Interviewer: The target is a tail assembly chaperone from Caudoviricetes: MGNVFTLDSVREEVEREFAPVTVDMAEGSVVLRNVLRVPKLRRDKVFKLIDELDAATKDADGKPIPEEDLGFEHMERTAGSAIELIRLVADSDKLAEILCAALEDDVALTLAVFGKWMEVTQPGEAERSQS

The starting design is a 93-residue minibinder: MERLEMGNVVLTWEDDILRVYDKATGREVEVARGISSIPAGSPEYDEAFAKAKEIVRREFSGVAEEIALNFIDIFFYFRLFLAYIQAWRSGRQ

Here is the predicted structure of the unmutated complex.
């Protein structure tokens, strides 16, 4: 790239770094915005939810619960919080409601959609997502 | 000891061995081992995830296969989620 670049190359880099996740449904396509493209008030709630999700993986002493001891109840709670987070990052509250209704009874699908969003929205995770 | 169960299909993770069991046939299959020592999100993790699904597709069929694949997704995505949460928090410093 050197010292010379085009506006298009800068735009492509920004789009790559702040890429959304699009979920296509019969009712329409909902865009789950990259966290850095979410308005500040909603973004603050997203960060609070992530903090709560992290805290749920700790015991009363603040020590990490061994992963073998995190059961289906923890997975269901995580899916529930993921659904709330999806509502916060979606570009359409109406389409988000439809998506979240479909996710409500499907833990695997919820974790898959949320996992994809987390993967795409994480700054500096290029090495973790390679091949 | 972790256990997911739906219909006749049971997924367990015990002593770092992930197994799928079909109560209707009595078939029990190890689908992964040593997962706790593999960094979530690493290439080795992705390979273990893919291999677990390949084993399920080979060893089970019909509704049992569908449920087992779903359980594999839940298990591996949940652990990946935990790693992303930790990475996310570290990156926000």
């Amino acid at each position: 790239m050197g010292n010379v670049f085009t506006l298009d190359s800068v735009r492509e880099e920004v789009e790559r770094e702040f890429a959304p996740v699009t979920v296509d449904m019969a009712e329409g396509s909902v865009v789950l915005r990259n966290v850095l493209r979410v308005p500040k008030l909603r973004r603050d709630k997203v960060f609070k939810l992530i903090d709560e999700l992290d805290a749920a993986t700790k015991d009363a002493d603040g020590k990490p619960i061994p992963e073998e001891d995190l059961g289906f109840e923890h997975m269901e709670r995580t899916a529930g919080s993921a659904i709330e987070l999806i509502r916060l990052v979606a570009d359409s509250d109406k389409l988000a409601e439809i998506l979240c209704a479909a996710l409500e009874d499907d833990v695997a699908l919820t974790l898959a959609v949320f996992g994809k969003w987390m993967e795409v929205t994480q700054p500096g995770e290029a090495e973790r997502s390679q091949s | 000891m972790e256990r997911l169960e739906m219909g006749n299909v049971v997924l367990t993770w015990e002593d770092d061995i992930l197994r799928v069991y079909d109560k209707a046939t009595g078939r029990e299959v190890e689908v992964a081992r040593g997962i706790s020592s593999i960094p979530a999100g690493s290439p080795e993790y992705d390979e273990a995830f893919a291999k677990a699904k390949e084993i399920v597709r080979r060893e089970f069929s019909g509704v049992a296969e569908e449920i087992a694949l779903n359980f594999i997704d839940i298990f591996f995505y949940f652990r990946l989620f935990l790693a992303y949460i930790q990475a996310w928090r570290s990156g926000r410093q």

Where do they meet?

Designer: The binder's second helix lies across a mostly helical surface, where hydrophobic target residues such as Phe47, Met75, Leu111 and Met118 are bordered by acidic Asp51, Asp54 and Glu67. The binder's first two strands reach target Glu68 and Phe72. All structures and outcomes here are computed, with no experimental support.

Interviewer: Is binding enhanced by the substitution F78I?

Designer: No, predicted binding is greatly diminished. Binder Phe78, in the second helix, rests against target Leu70, Met75 and Leu111. With isoleucine, the binder cannot be placed reliably, suggesting that a short, branched side chain cannot stand in for the flat ring.

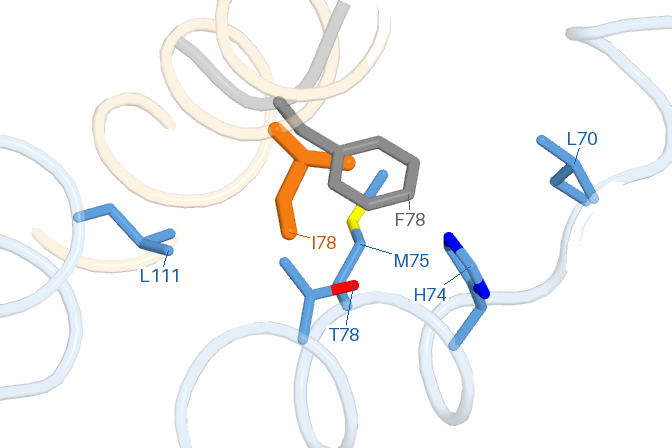
F78I near target Leu70, Met75 and Leu111, with the old side chain gray, the new one orange and target residues blue. In every panel, a dashed line is a polar contact in that particular model; only those that persist from model to model count as bonds in the text.

Interviewer: Before I order N70L, does it hurt binding?

Designer: Yes, modelled binding suffers. Binder Asn70, earlier in that helix, only grazes target Asp106 and Ala108, yet leucine leaves the binding arrangement uncertain. A polar group may suit the neighboring aspartate better, but such light contacts explain little.

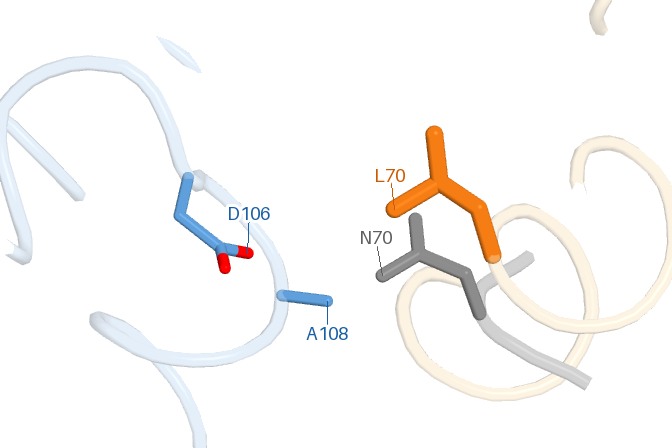
N70L beside target Asp106 and Ala108.

Interviewer: Is W88T a favorable change?

Designer: It is predicted to be neutral, so the start remains our baseline. Near the helix's end, binder Trp88 spans target Val35, Phe47, Ile50, Met118, Thr121 and Gln122. Threonine keeps only Phe47 and Ile50. Binder Tyr84 trades target Glu119 for Trp117, but why so much lost packing is tolerated is unclear.

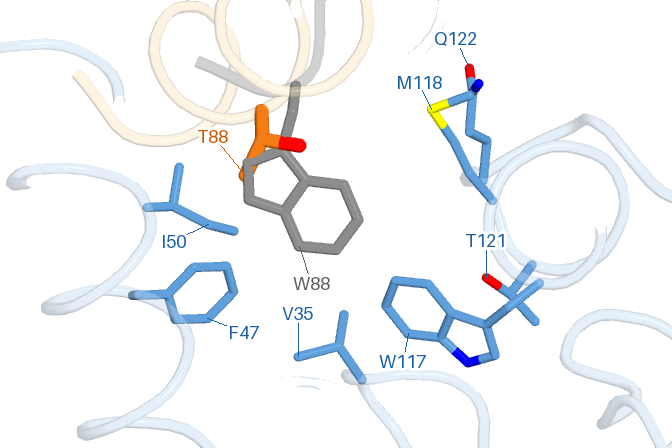
W88T among target Val35, Phe47, Ile50 and Met118.

Interviewer: Would L82F leave binding unaffected?

Designer: No, binding is expected to drop. Binder Leu82 sits on the interface helix against target Glu67 and Leu70. Phenylalanine yields no dependable model of the complex, perhaps because its rigid ring is too bulky there.

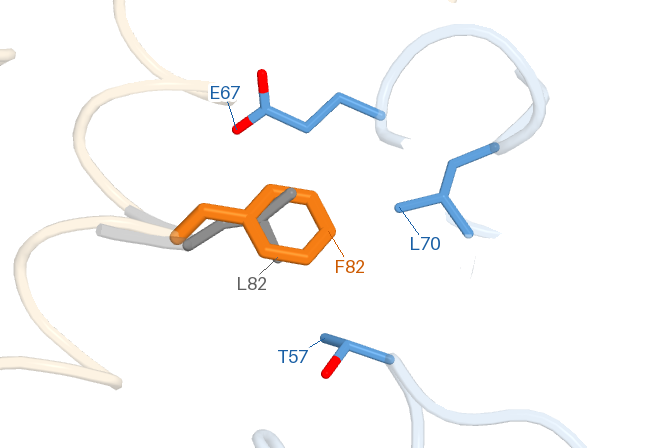
L82F near target Thr57, Glu67 and Leu70.

Interviewer: If E2M were made, would binding suffer?

Designer: No, predicted binding improves, and this design becomes the baseline. Binder Glu2, on the first strand, hardly reaches target Glu68. Methionine lies against both Glu68 and target Met75, and a backbone-to-backbone hydrogen bond forms with Glu68. Replacing a like charge with a hydrophobic chain probably lets the strand settle closer.

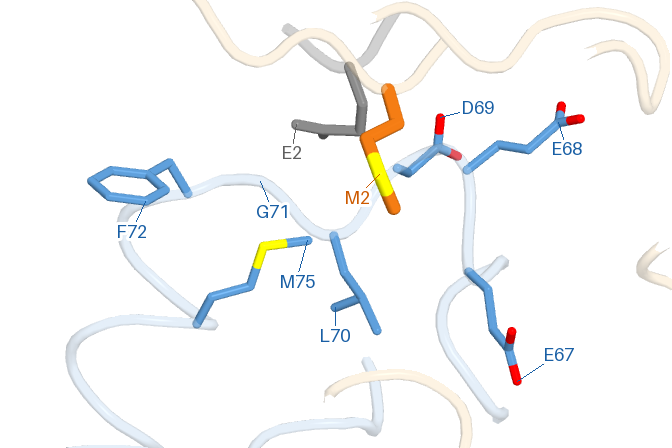
E2M near target Glu68, Phe72 and Met75.

Interviewer: Does L4K with F78H sacrifice binding strength?

Designer: No, computed strength is preserved, though neither is carried forward. At binder position 4, on the first strand, lysine keeps target Phe72, loses Met75 and forms a salt bridge with Glu76. Binder His78 retains target Met75 and Thr78 and hydrogen-bonds to His74, but loses Leu70 and Leu111. New polar contacts may offset the lost packing, and histidine, unlike isoleucine, keeps a flat ring.

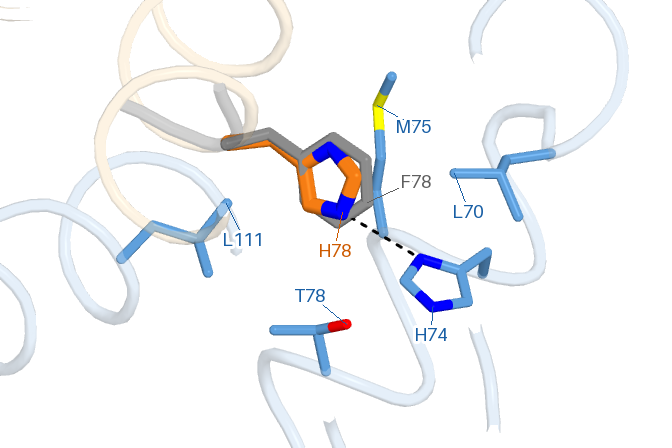
F78H beside target His74, Met75 and Thr78.

Interviewer: Does R89G enhance binding?

Designer: No, predicted binding is essentially unaltered, and the baseline stands. Binder Arg89, late in the helix, forms salt bridges with target Asp51 and Asp54, while glycine makes no lasting contact. Those bridges may contribute little, as is common when water competes for the charges.

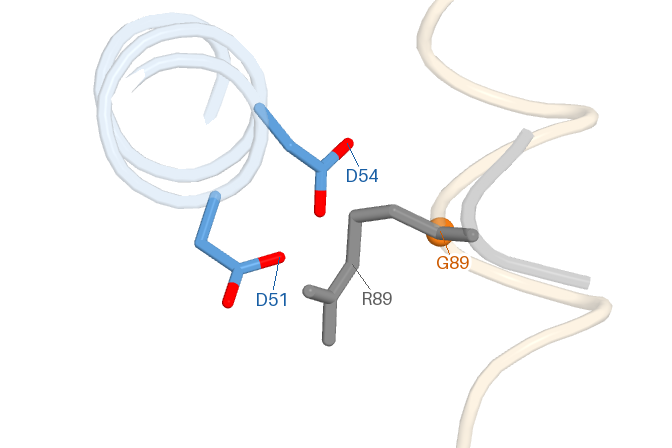
R89G opposite target Asp51 and Asp54.

Interviewer: Before F71L with R89K goes on the order sheet, does the pair hurt binding?

Designer: No, it is predicted to help, and both join the baseline. Binder Phe71, on the same helix, has no stable target contact, whereas leucine brushes target Phe72. Binder Lys89 keeps the salt bridge to target Asp51 but only rests against Asp54. Binder Leu4 also gains target Gly71, and binder Ile74 gains Phe72. A closer fit there could explain the benefit, but neither substitution can be credited alone.

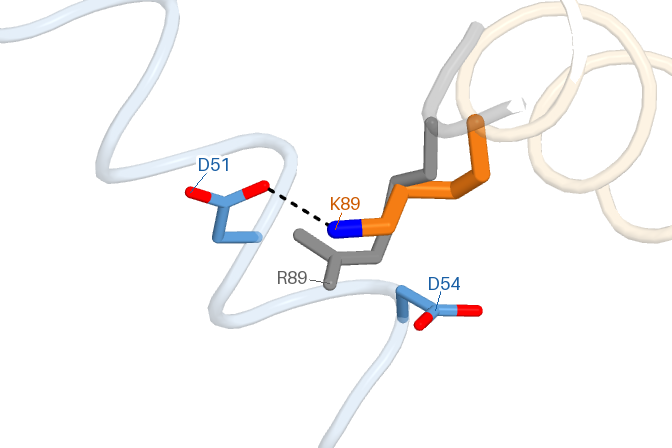
R89K opposite target Asp51 and Asp54.

Interviewer: Could you say whether M6Y with W88I is favorable?

Designer: It is strongly unfavorable in the predictions. Binder Met6, on the first strand, touches target Phe72, and tyrosine loses that contact. Binder Ile88 retains only target Phe47 and Ile50 from tryptophan's broad footprint. Since threonine is tolerated there, the tyrosine or the combination may be responsible.

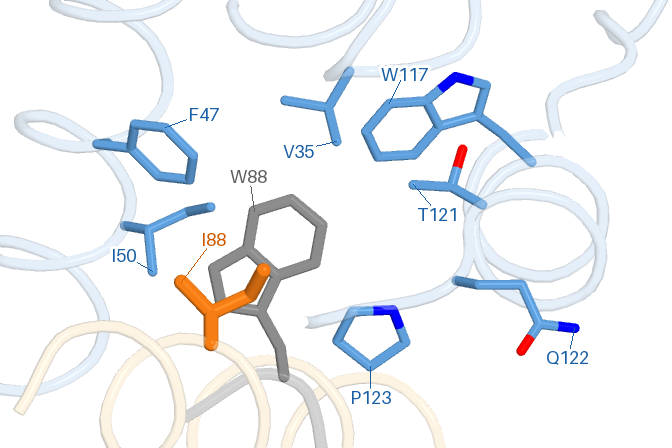
W88I among target Phe47, Ile50, Trp117 and Gln122.

Interviewer: Is it true that I74Q with Y84R leaves binding unaffected?

Designer: No, modelled binding drops. Both lie on the interface helix. At binder position 74, glutamine keeps target Met75, Val107 and Ala108 but loses Phe72. At 84, arginine keeps target Met118 but loses Gly115 and Glu119. A polar amide in a hydrophobic patch is a plausible cost, although this design cannot separate the two effects.

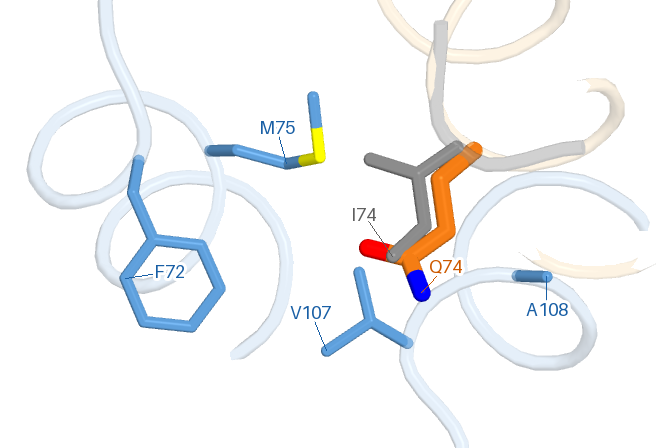
I74Q among target Phe72, Met75, Val107 and Ala108.

Interviewer: Would binding suffer with F81Y?

Designer: No, it is expected to improve, giving a new baseline. Either ring at this helix position contacts target Leu53, Thr78 and Phe114. Binder Ile85 gains target Ile50, while some packing on target His74 and Met75 disappears. The added hydroxyl has no evident hydrogen-bond partner on the target, so the contacts leave the gain unexplained.

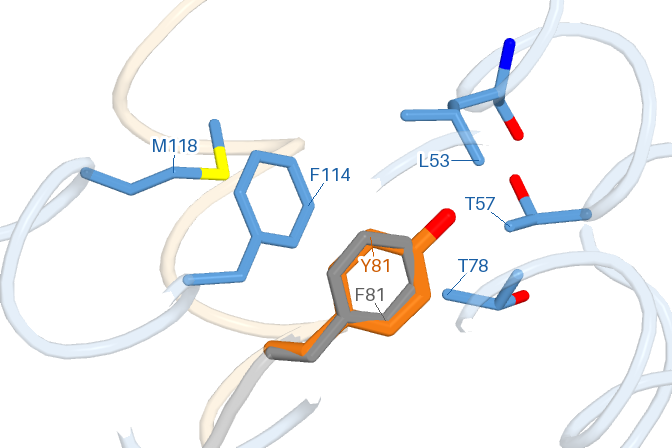
F81Y among target Leu53, Thr78 and Phe114.

Interviewer: Does I72V sacrifice strength?

Designer: No, predicted strength holds, and the baseline keeps isoleucine. Neither side chain at this binder helix position steadily touches the target, so trimming a carbon probably matters little.

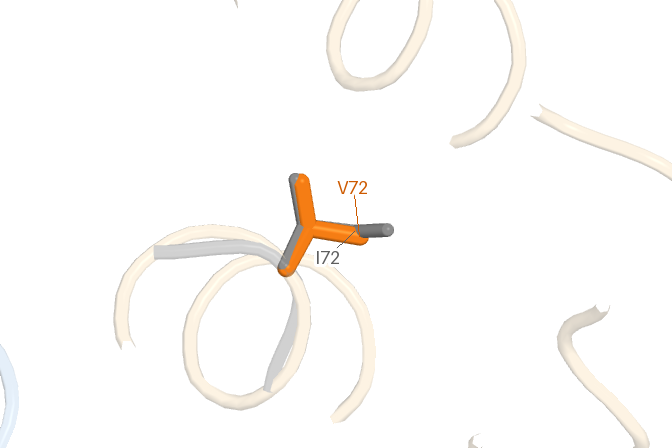
I72V, with no target residue close enough to show.

Interviewer: Is binding enhanced by M2L with I85L?

Designer: Yes, computed binding is enhanced, and both enter the baseline. Binder Leu2 still lies against target Glu68 and Met75, without the backbone hydrogen bond. On the helix, binder Leu85 exchanges target Ile50 for Leu53 while keeping Asp54 and Met118. Binder Trp88 gains a hydrogen bond to the backbone of target Met118, and binder Phe78 regains target His74. Leucine's different branching may seat the helix better, but either substitution could contribute.

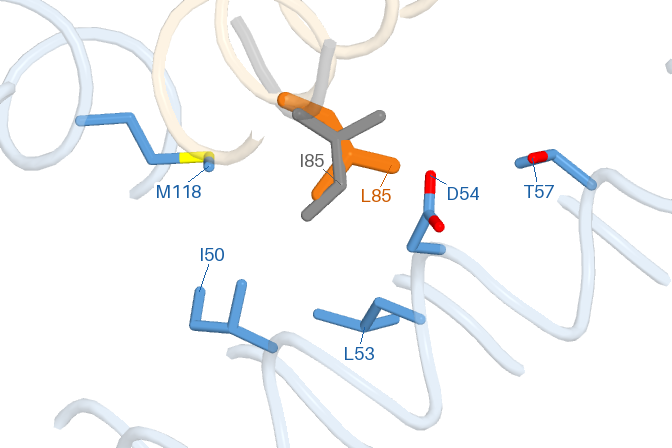
I85L near target Ile50, Leu53, Asp54 and Met118.

Interviewer: Before I order A87S, does it harm binding?

Designer: No, it is essentially neutral in the model and is not kept. Binder Ala87, late in the helix, leans on target Gln122, which serine only skims. That loop contact seems to count for little.

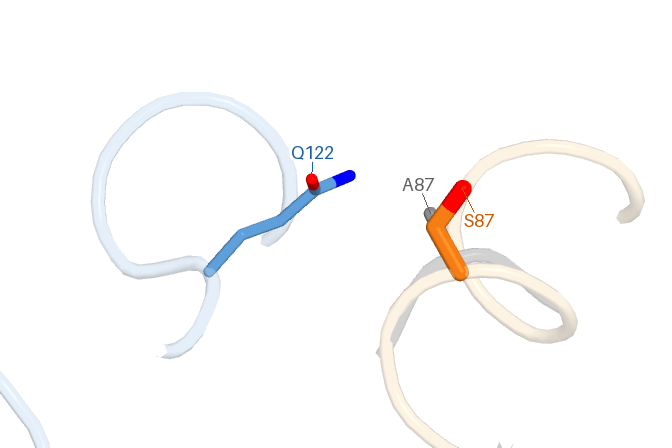
A87S beside target Gln122.

Interviewer: Is Y84R alone favorable?

Designer: It is predicted to be neither favorable nor harmful, so binder Tyr84 stays. Arginine loses target Gly115 but keeps Met118 and Glu119, its long chain perhaps replacing the ring's packing. This points toward I74Q as the liability in the earlier pair, though the baselines differ.

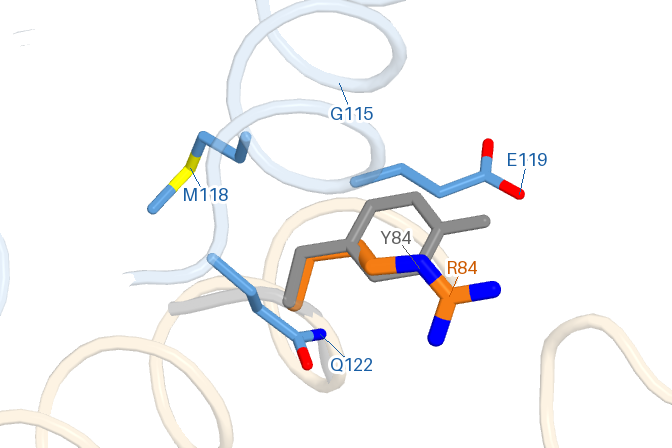
Y84R near target Gly115, Met118 and Glu119.

Interviewer: Would Y81W leave binding unaffected?

Designer: Yes, predicted binding is about the same, and binder Tyr81 remains. Tryptophan keeps target Thr78, Phe114 and Met118 and adds Leu53. However, binder Leu85 loses that same leucine, and binder Trp88 loses its hydrogen bond, so gains and losses may cancel.

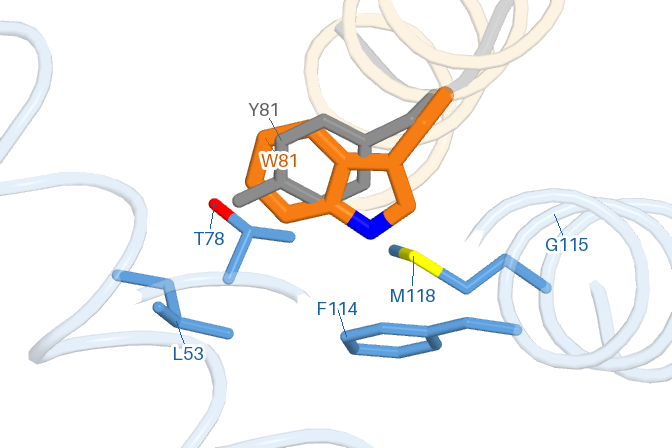
Y81W among target Leu53, Thr78, Phe114 and Met118.

Interviewer: Which design ranks best overall?

Designer: The one carrying E2L, F71L, F81Y, I85L and R89K relative to the start. Its predicted binding is far better, and its interface is modelled with confidence: MLRLEMGNVVLTWEDDILRVYDKATGREVEVARGISSIPAGSPEYDEAFAKAKEIVRREFSGVAEEIALNLIDIFFYFRLYLAYLQAWKSGRQ

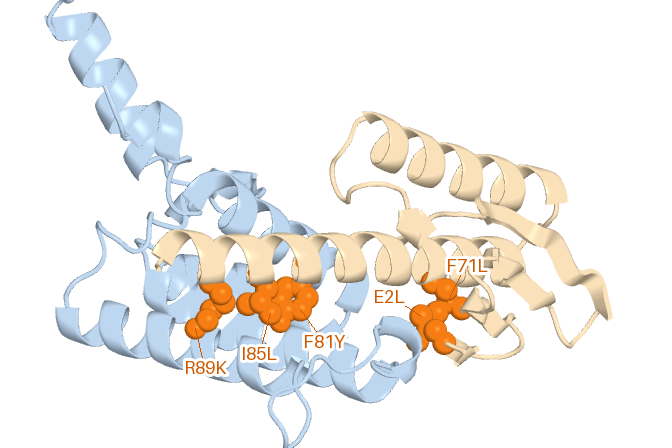
The final complex, with the target pale blue, the binder pale orange and side chains that differ from the start as orange spheres.

Interviewer: What does this target want from a binder?

Designer: The predictions favor a helix with a well-fitted hydrophobic face. That means binder Ile74 against target Phe72 and Val107, a flat ring at binder 78 against target Met75, tyrosine or tryptophan at binder 81 against target Phe114, and leucines at binder 82 and 85 against target Leu70 and Leu53, respectively. They also favor a hydrophobic residue at binder position 2, beside target Glu68 and Met75.

Binder Tyr84, Trp88 and Lys89 extend the interface, but each position tolerates a quite different side chain. On the binder, the predictions argue against glutamate at 2, leucine at 70, isoleucine at 78 and phenylalanine at 82. Less certainly, because each appears only in a pair, they also disfavor tyrosine at 6 and glutamine at 74.